# Editing a helical minibinder against a Rerduovirus minor tail protein

The starting design was an 84-residue minibinder of three helices, modelled against a minor tail protein from Rerduovirus. The target sequence may represent one domain of that protein.

Target: MIESKSLGEVAGFEIEAGWIYDDVGPDFYGDEVYDDQTIEAYENNEWHFVVLIVEARFNGHVMGTAYLGGVEVGFFPGVAEPLDPLTNSDYLDDMIAEAVNSARTELQETITKGLEVLL

Starting design: SGEKRRLRAKLEELKAQIREAWAEIKSELSDEAADRMLALMLEHTYYAAKLYGLSPEEVRAREEFLRQIYQLAKKLITLSKALQ

Computed backbone of the complex, before any changes:
């Protein structure tokens, strides 16, 4: 991940949130979501279009993951402070829950396979 | 018709009981079912060792693996309760 941060533990999993660049990029021709100032700021690398990633880890292994694409990070025009989804984002609680639920499903499958192999 | 047949029947009985305990762990998040599953798995190992002539080293490796399965089941219970 380009940038990442530990969010502590939830339900016995270590939670890490971070992001990578969104390879699709923002749609500057659709829906008129972005004005010229915002497009220019993006082209000048003042803000980034990213995929936010939350990982639930157990003993250093990723057991569950959640993704959210199309997230804006950095100096976005018209906002009072730089956008920082790793610190001030309402997405994270739901993404943590999704990552942990994914880890629960993987854990069930691991136990089932372990029983099948040995029994 | 002999001891080996009885051992195989016992192993199949224990396997069914282990699967039932595992189902109860998943559906009811029962710590008692997890403890029971571990006990059944260790008993299964005892009879498997008799039937197949497992060495002490093989028994020890099986039991270590089964205790890891038990710990994962306990983690699953904790995780699932936290999500409710």
């Amino acid at each position: 991940m380009i940038e990442s941060k530990s969010l502590g533990e939830v339900a016995g999993f270590e939670i890490e949130a971070g992001w990578i660049y969104d390879d699709v990029g923002p749609d500057f021709y659709g829906d008129e979501v972005y004005d010229d100032q915002t497009i220019e700021a993006y082209e000048n690398n003042e803000w980034h279009f990213v995929v936010l990633i939350v990982e639930a880890r157990f003993n250093g292994h990723v057991m569950g993951t959640a993704y959210l694409g199309g997230v804006e990070v950095g100096f976005f025009p018209g906002v009072a402070e730089p956008l920082d989804p790793l610190t001030n984002s309402d997405y994270l609680d739901d993404m943590i829950a999704e990552a942990v639920n994914s880890a629960r499903t993987e854990l069930q499958e691991t136990i089932t396979k372990g029983l099948e192999v040995l029994l | 018709s002999g001891e080996k047949r009885r051992l195989r029947a016992k192993l199949e009985e224990l396997k069914a009981q282990i699967r039932e305990a595992w189902a109860e762990i998943k559906s009811e998040l029962s710590d008692e079912a997890a403890d029971r599953m571990l006990a059944l798995m260790l008993e299964h190992t005892y009879y498997a060792a008799k039937l197949y002539g497992l060495s002490p080293e093989e028994v020890r490796a099986r039991e270590e693996f089964l205790r890891q399965i038990y710990q994962l089941a306990k983690k699953l219970i904790t995780l699932s309760k936290a999500l409710q």

The binder's third helix lay along the target's C-terminal helix, following a largely nonpolar stripe from target Leu118 past Gly114, Ile111 and Leu107 to Val100. It also reached Ala11, Phe13 and Phe58 on the target's neighbouring loop and strands. From the binder's first helix, Trp22 met the middle of the target helix, while binder Lys15, Ile18 and His44 gathered around the target's last residue, Leu119.

Binding was never measured, and every structure and effect described here came from a structure prediction model. Each candidate carried one edit and was compared with the working design, the best sequence up to that point.

## Along the target helix, from Leu118 to Arg104

The first candidate carried R62N, in the binder's third helix, where Arg62 rested against target Leu118. The edit was predicted to be neutral and was not kept. Asn62 made no consistent contact with the target, which suggested that the arginine's packing contributed little.

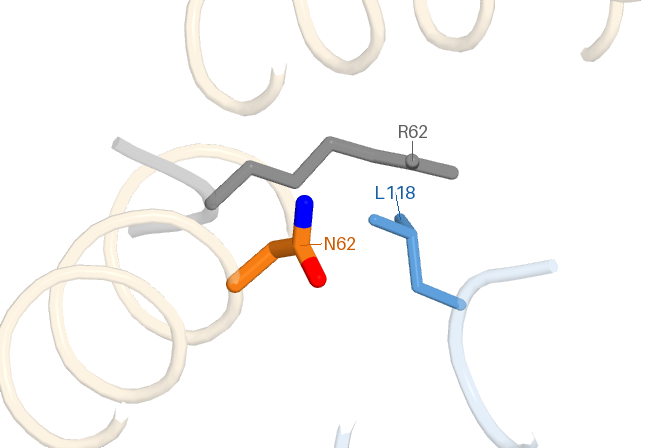
R62N beside target Leu118, with the old side chain in gray, the new one in orange and the target in blue. Only one of the repeated predictions is pictured each time, with dashes for its possible hydrogen bonds; some don't hold up in repeat predictions, and the text doesn't count them.

S80K lengthened a side chain near the far end of the same helix, where Ser80 only grazed target Arg104. The modelled interface deteriorated, and serine stayed. Lys80 lay against Arg104 and hydrogen-bonded to target Gln108, but binder Leu76 lost its contact with Arg104. Added bulk and a positive charge beside the arginine may have cost more than the new bond returned.

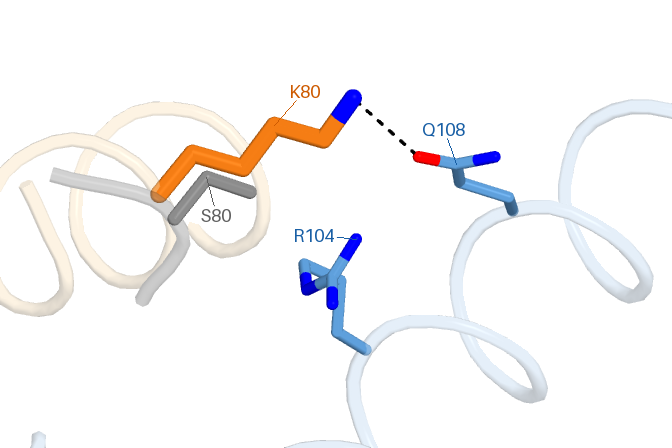
S80K with target Arg104 and Gln108.

In the binder's first helix, K26Q replaced a lysine that brushed target Gln108. Predicted affinity was essentially unchanged, so Lys26 remained. Gln26 touched the same residue just as lightly, and the charge seemed to matter little at this edge.

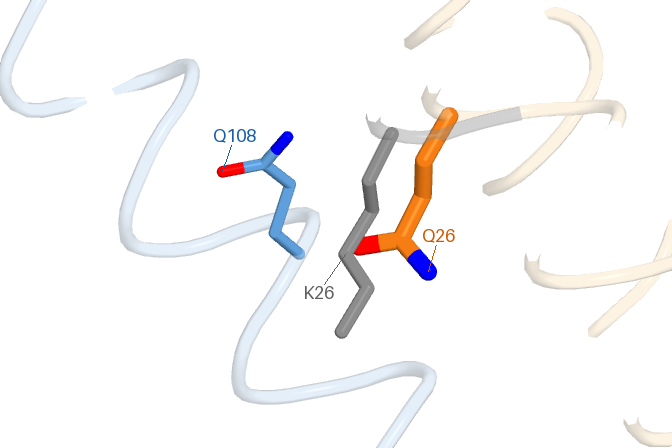
K26Q next to target Gln108.

L72V shortened a residue midway along the third helix, where Leu72 sat against target Leu107 and Ile111. The predicted effect was negative, and the edit was dropped. Val72 kept those partners and added target Thr110, but the hydrogen bond from binder Trp22 to target Thr112 disappeared. In this sequence context, the shorter, branched side chain may have shifted how the helices sat together.

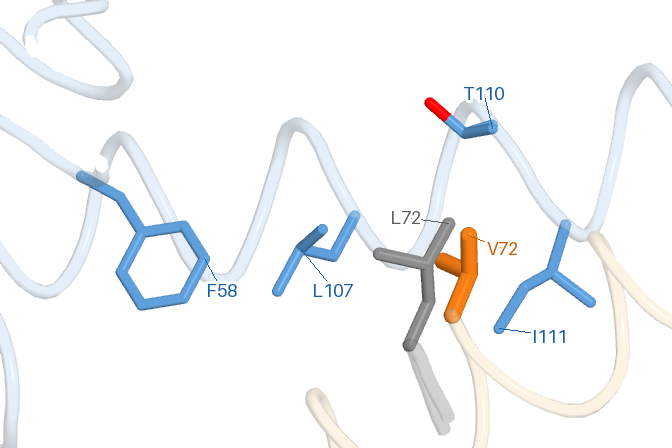
L72V among target Phe58, Leu107, Thr110 and Ile111.

R62K exchanged the arginine lying on target Leu118 for another long, positive residue. The modelled interface was no better or worse, and Arg62 was retained. Lys62 formed a hydrogen bond to the backbone of Leu118, while binder Phe65 came away from target Gly114. The gain and loss may have cancelled, or both may have been minor.

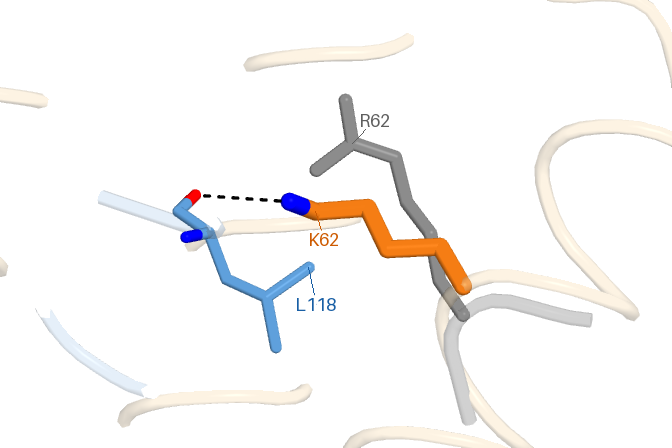
R62K beside target Leu118.

With L72W, a large aromatic replaced the leucine that met target Leu107 and Ile111. This was predicted to be neutral and was not adopted. Trp72 covered the same residues and extended to target Thr110. The site apparently had room for a ring but offered no reward for it.

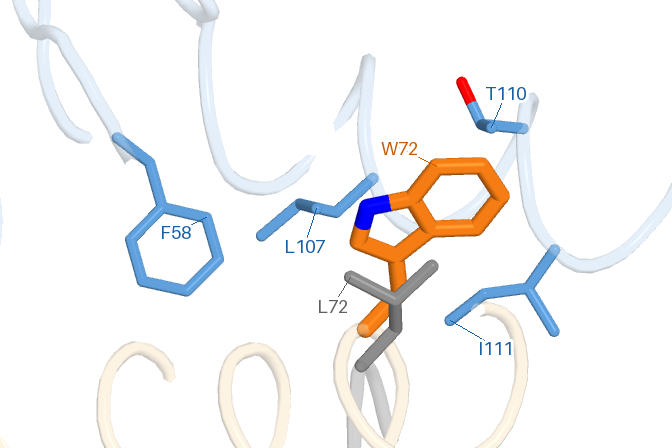
L72W with target Phe58, Leu107, Thr110 and Ile111.

S80Y put an aromatic ring in place of the serine at the fringe of target Arg104. The edit was predicted to be strongly deleterious and was discarded. The binder could no longer be placed reliably, so there were no new contacts to interpret. Together with the lysine result, this suggested that position 80 had little tolerance for large side chains.

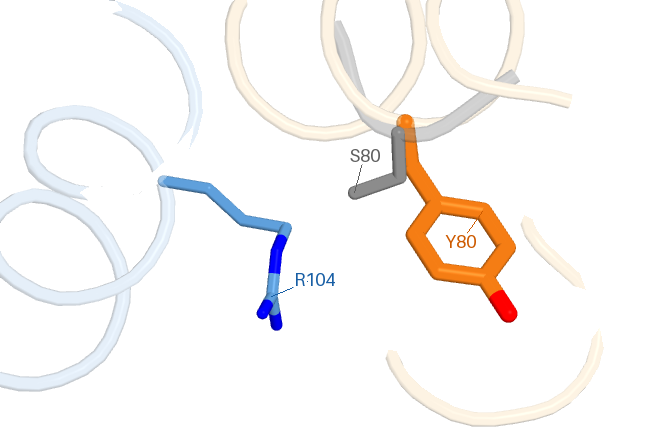
S80Y near target Arg104.

## The first helix opposite target Ile111 and Leu115

W22S removed the binder tryptophan that lay across target Gln108, Ile111 and Leu115 and hydrogen-bonded to Thr112. Predicted affinity was far lower, and Trp22 stayed. No dependable arrangement of the complex emerged. Serine can form a hydrogen bond, but it probably could not replace the reach and broad nonpolar face of the indole ring.

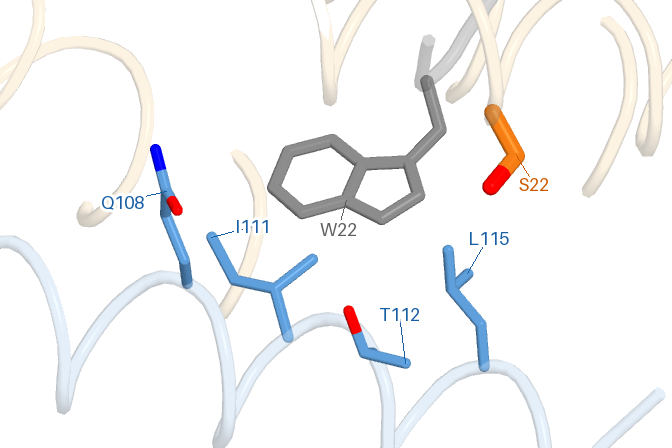
W22S overlaid on the working design's pose, with target Gln108, Ile111, Thr112 and Leu115.

W22K placed a long, flexible residue where the tryptophan covered that same patch. The modelled interface deteriorated sharply, and the edit was rejected. Here too the binder's position was uncertain. Length alone seemed insufficient, and both substitutions pointed to a need for a flat, largely nonpolar surface over target Ile111 and Leu115.

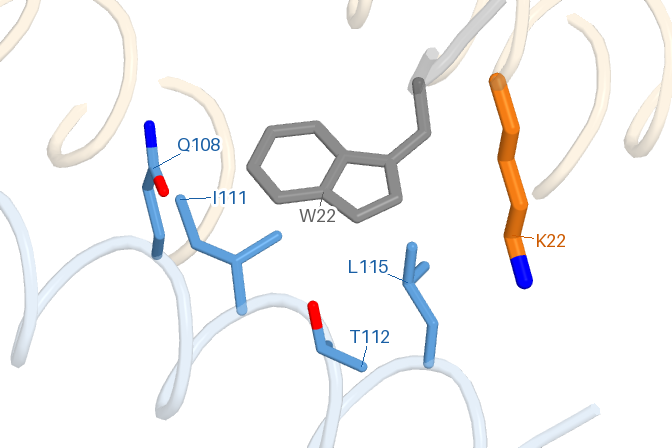
W22K superimposed on the working design's pose, beside target Gln108, Ile111, Thr112 and Leu115.

## The third helix at target Phe13 and Gly114

L79A trimmed a leucine late in the third helix that contacted target Ala11, Phe13, Val100 and Arg104. The modelled interface improved, and this candidate became the working design. Ala79 touched only Phe13, while binder Lys26 now settled against target Gln108. Leucine may have been too large for the junction of the target's helix and strand, with alanine allowing a better overall fit despite its shorter reach.

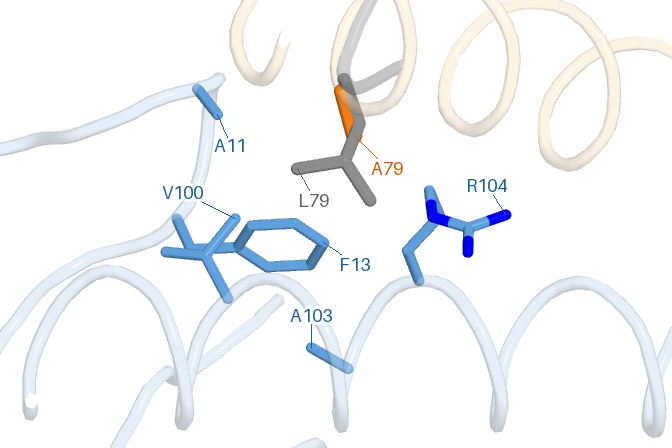
L79A among target Ala11, Phe13, Val100, Ala103 and Arg104.

On that background, I69L altered the branching of a third-helix residue that now met target Ile111 and Gly114. Predicted affinity held level, and isoleucine was kept. Leu69 contacted Gly114 alone. Glycine leaves a shallow hollow on a helix surface, and either aliphatic side chain seemed able to cover it.

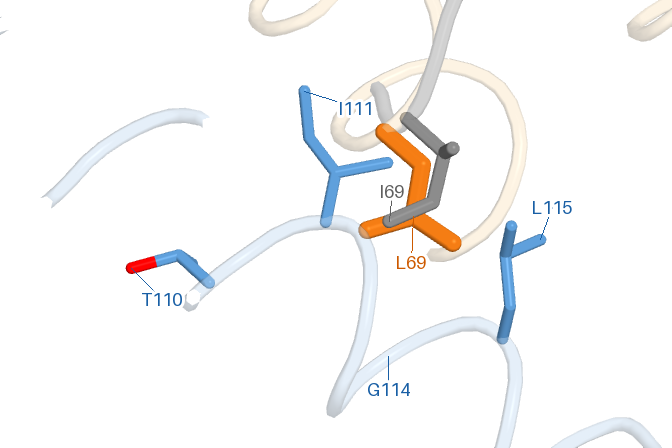
I69L with target Thr110, Ile111, Gly114 and Leu115.

## Around the target's C-terminal leucines

M37W enlarged a residue in the binder's second helix, where Met37 made only glancing contact with target Leu115. The predicted effect was strongly negative, so methionine remained. The candidate had no well-defined placement on the target. The old contact did not explain so large an effect, although a rigid ring might have crowded the interface or the binder's own core.

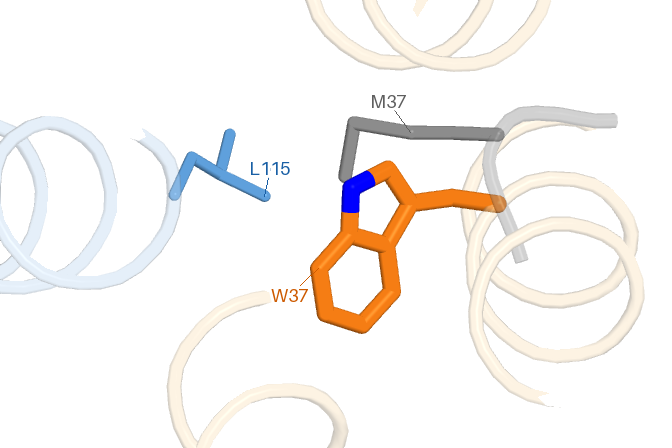
M37W near target Leu115.

R62Y introduced a ring at Arg62, which by now only skimmed target Leu118. Predicted affinity was much lower, and the edit was set aside. No trustworthy binding geometry was obtained. Since asparagine and lysine had been tolerated, the likelier cause was tyrosine's rigid bulk rather than the loss of arginine, though those candidates had preceded L79A.

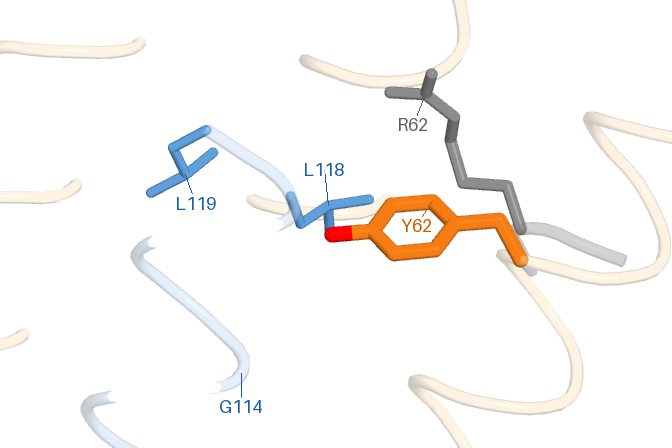
R62Y overlaid on the working design's pose, with target Gly114, Leu118 and Leu119.

Back in the second helix, M41R replaced a methionine in faint contact with target Leu115. The modelled interface deteriorated severely, and Met41 was retained. The prediction did not settle on a reliable complex. Arginine would plausibly have brought a charge among the target's terminal leucines, with little to compensate for its burial.

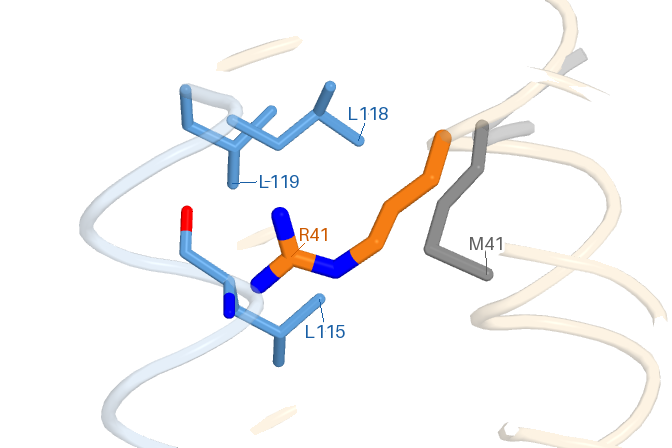
M41R superimposed on the working design's pose, beside target Leu115, Leu118 and Leu119.

F65W widened the third-helix aromatic that covered target Gly114. The predicted effect was negligible, leaving Phe65 in place. Trp65 kept that contact and reached target Val117 and Leu118, but binder Ile69 lost touch with target Ile111. Extra coverage at the end of the target helix may have been offset nearer its middle.

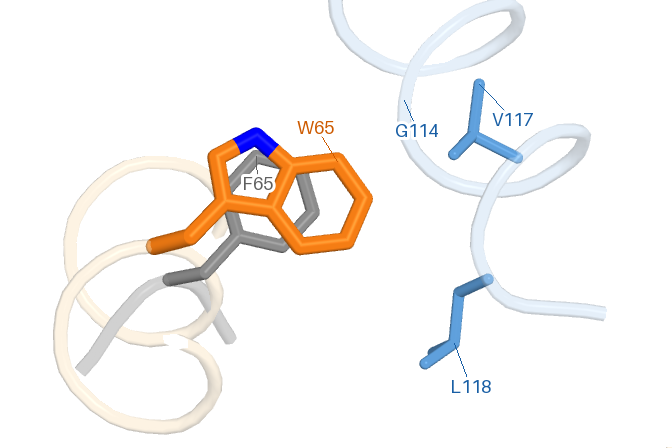
F65W against target Gly114, Val117 and Leu118.

I18L changed the first-helix isoleucine that leaned on target Leu119. It was predicted to be neutral and was not carried forward. Leu18 met target Leu118 instead, binder Met41 closed on target Leu115, and binder Ile69 parted from target Ile111. The nonpolar packing appeared to have been redistributed without net benefit.

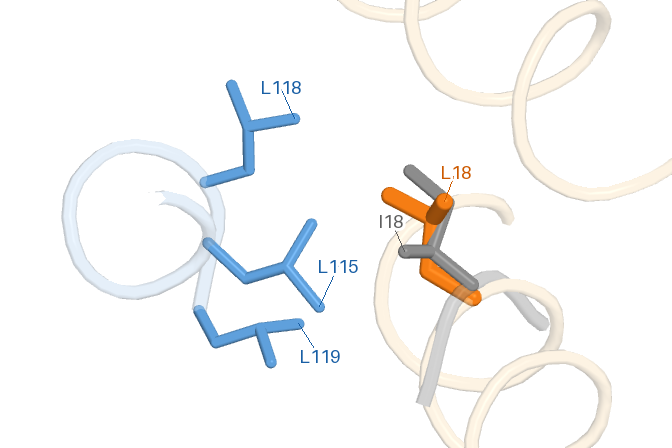
I18L with target Leu115, Leu118 and Leu119.

## The patch around target Phe58 and Leu107

K75A cut back a third-helix lysine that lay against target Gly12, Phe58 and Leu107 and hydrogen-bonded to the Gly12 backbone. The edit was predicted to be beneficial and joined L79A in the working design. Ala75 retained only the Phe58 contact, and binder Leu72 now reached that ring too. Removing a long, charged side chain probably let the nonpolar surfaces fit together better, outweighing the lost hydrogen bond.

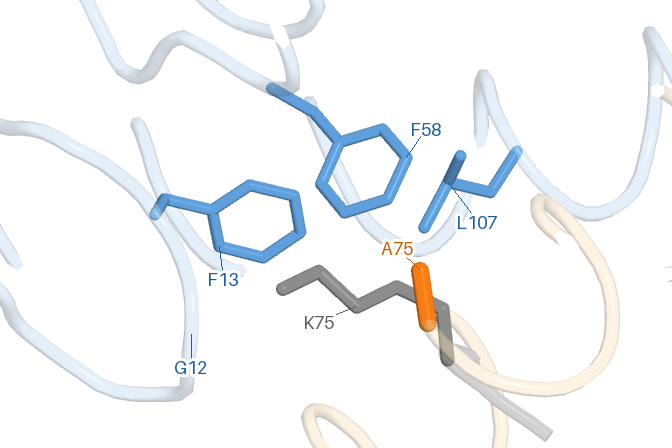
K75A beside target Gly12, Phe13, Phe58 and Leu107.

L72V was then made in this new background, where Leu72 contacted target Phe58, Leu107, Thr110 and Ile111. Predicted affinity stayed about the same, and leucine remained. Val72 gave up Phe58 but held the others. The edit had been deleterious in the starting design, so its cost appeared to depend on the surroundings, which now included alanines at 75 and 79.

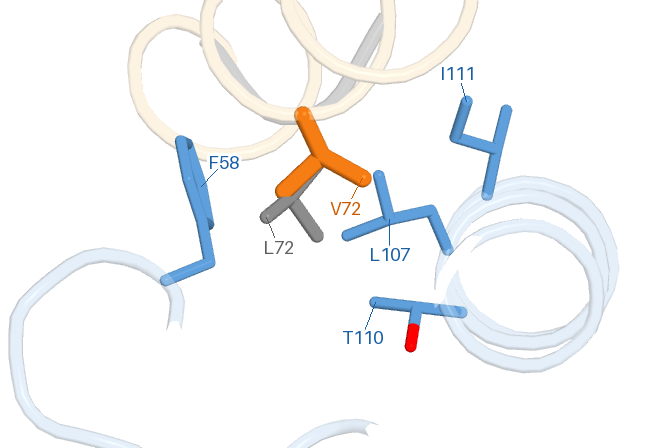
L72V with target Phe58, Leu107, Thr110 and Ile111.

L76F introduced an aromatic where Leu76, in the third helix, touched target Arg104, Leu107, Gln108 and Ile111. Predicted affinity was higher, and the edit was carried forward. Phe76 kept all but Ile111, binder Ala75 gained contact with target Leu107, and the hydrogen bond from binder Trp22 to target Thr112, which had lapsed along the way, returned. The flat ring may have suited the nonpolar stems of Arg104 and Gln108 and helped its neighbours settle.

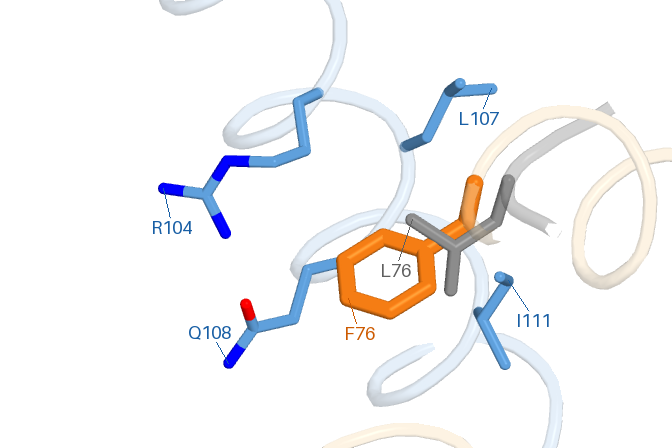
L76F among target Arg104, Leu107, Gln108 and Ile111.

## The interface as a whole

The best design was K75A/L76F/L79A, whose modelled interface was confidently predicted and greatly improved over the start.

Final design: SGEKRRLRAKLEELKAQIREAWAEIKSELSDEAADRMLALMLEHTYYAAKLYGLSPEEVRAREEFLRQIYQLAKAFITASKALQ

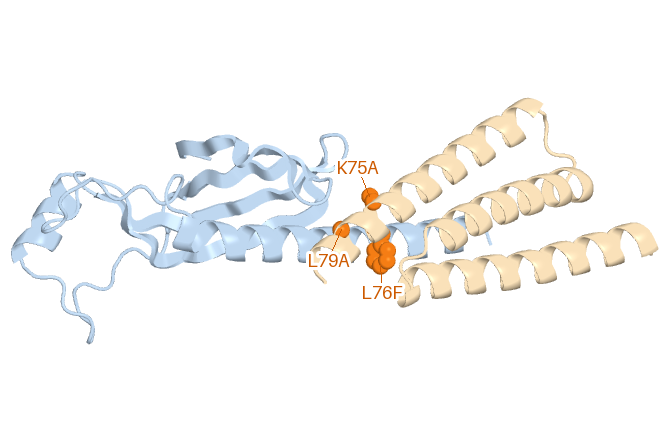
The final complex, with the target in pale blue, the binder in pale orange and the side chains changed by K75A/L76F/L79A as orange spheres.

The predictions favored a binder that covered the nonpolar face of the target's C-terminal helix. Binder Trp22 appeared to anchor it over target Ile111 and Leu115, and phenylalanine was preferred to leucine at binder position 76, at least with alanines at 75 and 79. Those small residues suited the surface by target Phe58 and Phe13 better than longer ones that touched more of it. Nonpolar side chains at binder positions 18, 65, 69 and 72 completed the interface with some freedom of shape, although leucine was safer than valine at 72.

The predictions disfavored a small polar or charged replacement for binder Trp22, tryptophan or arginine in place of binder Met37 and Met41 respectively, tyrosine at 62, and large side chains in place of Ser80. Positions 37, 41, 62 and 80 had only marginal contact with the target when those edits were made, yet each proved sensitive. Overall, they favored a close nonpolar fit along the target helix, without added bulk or charge at those margins.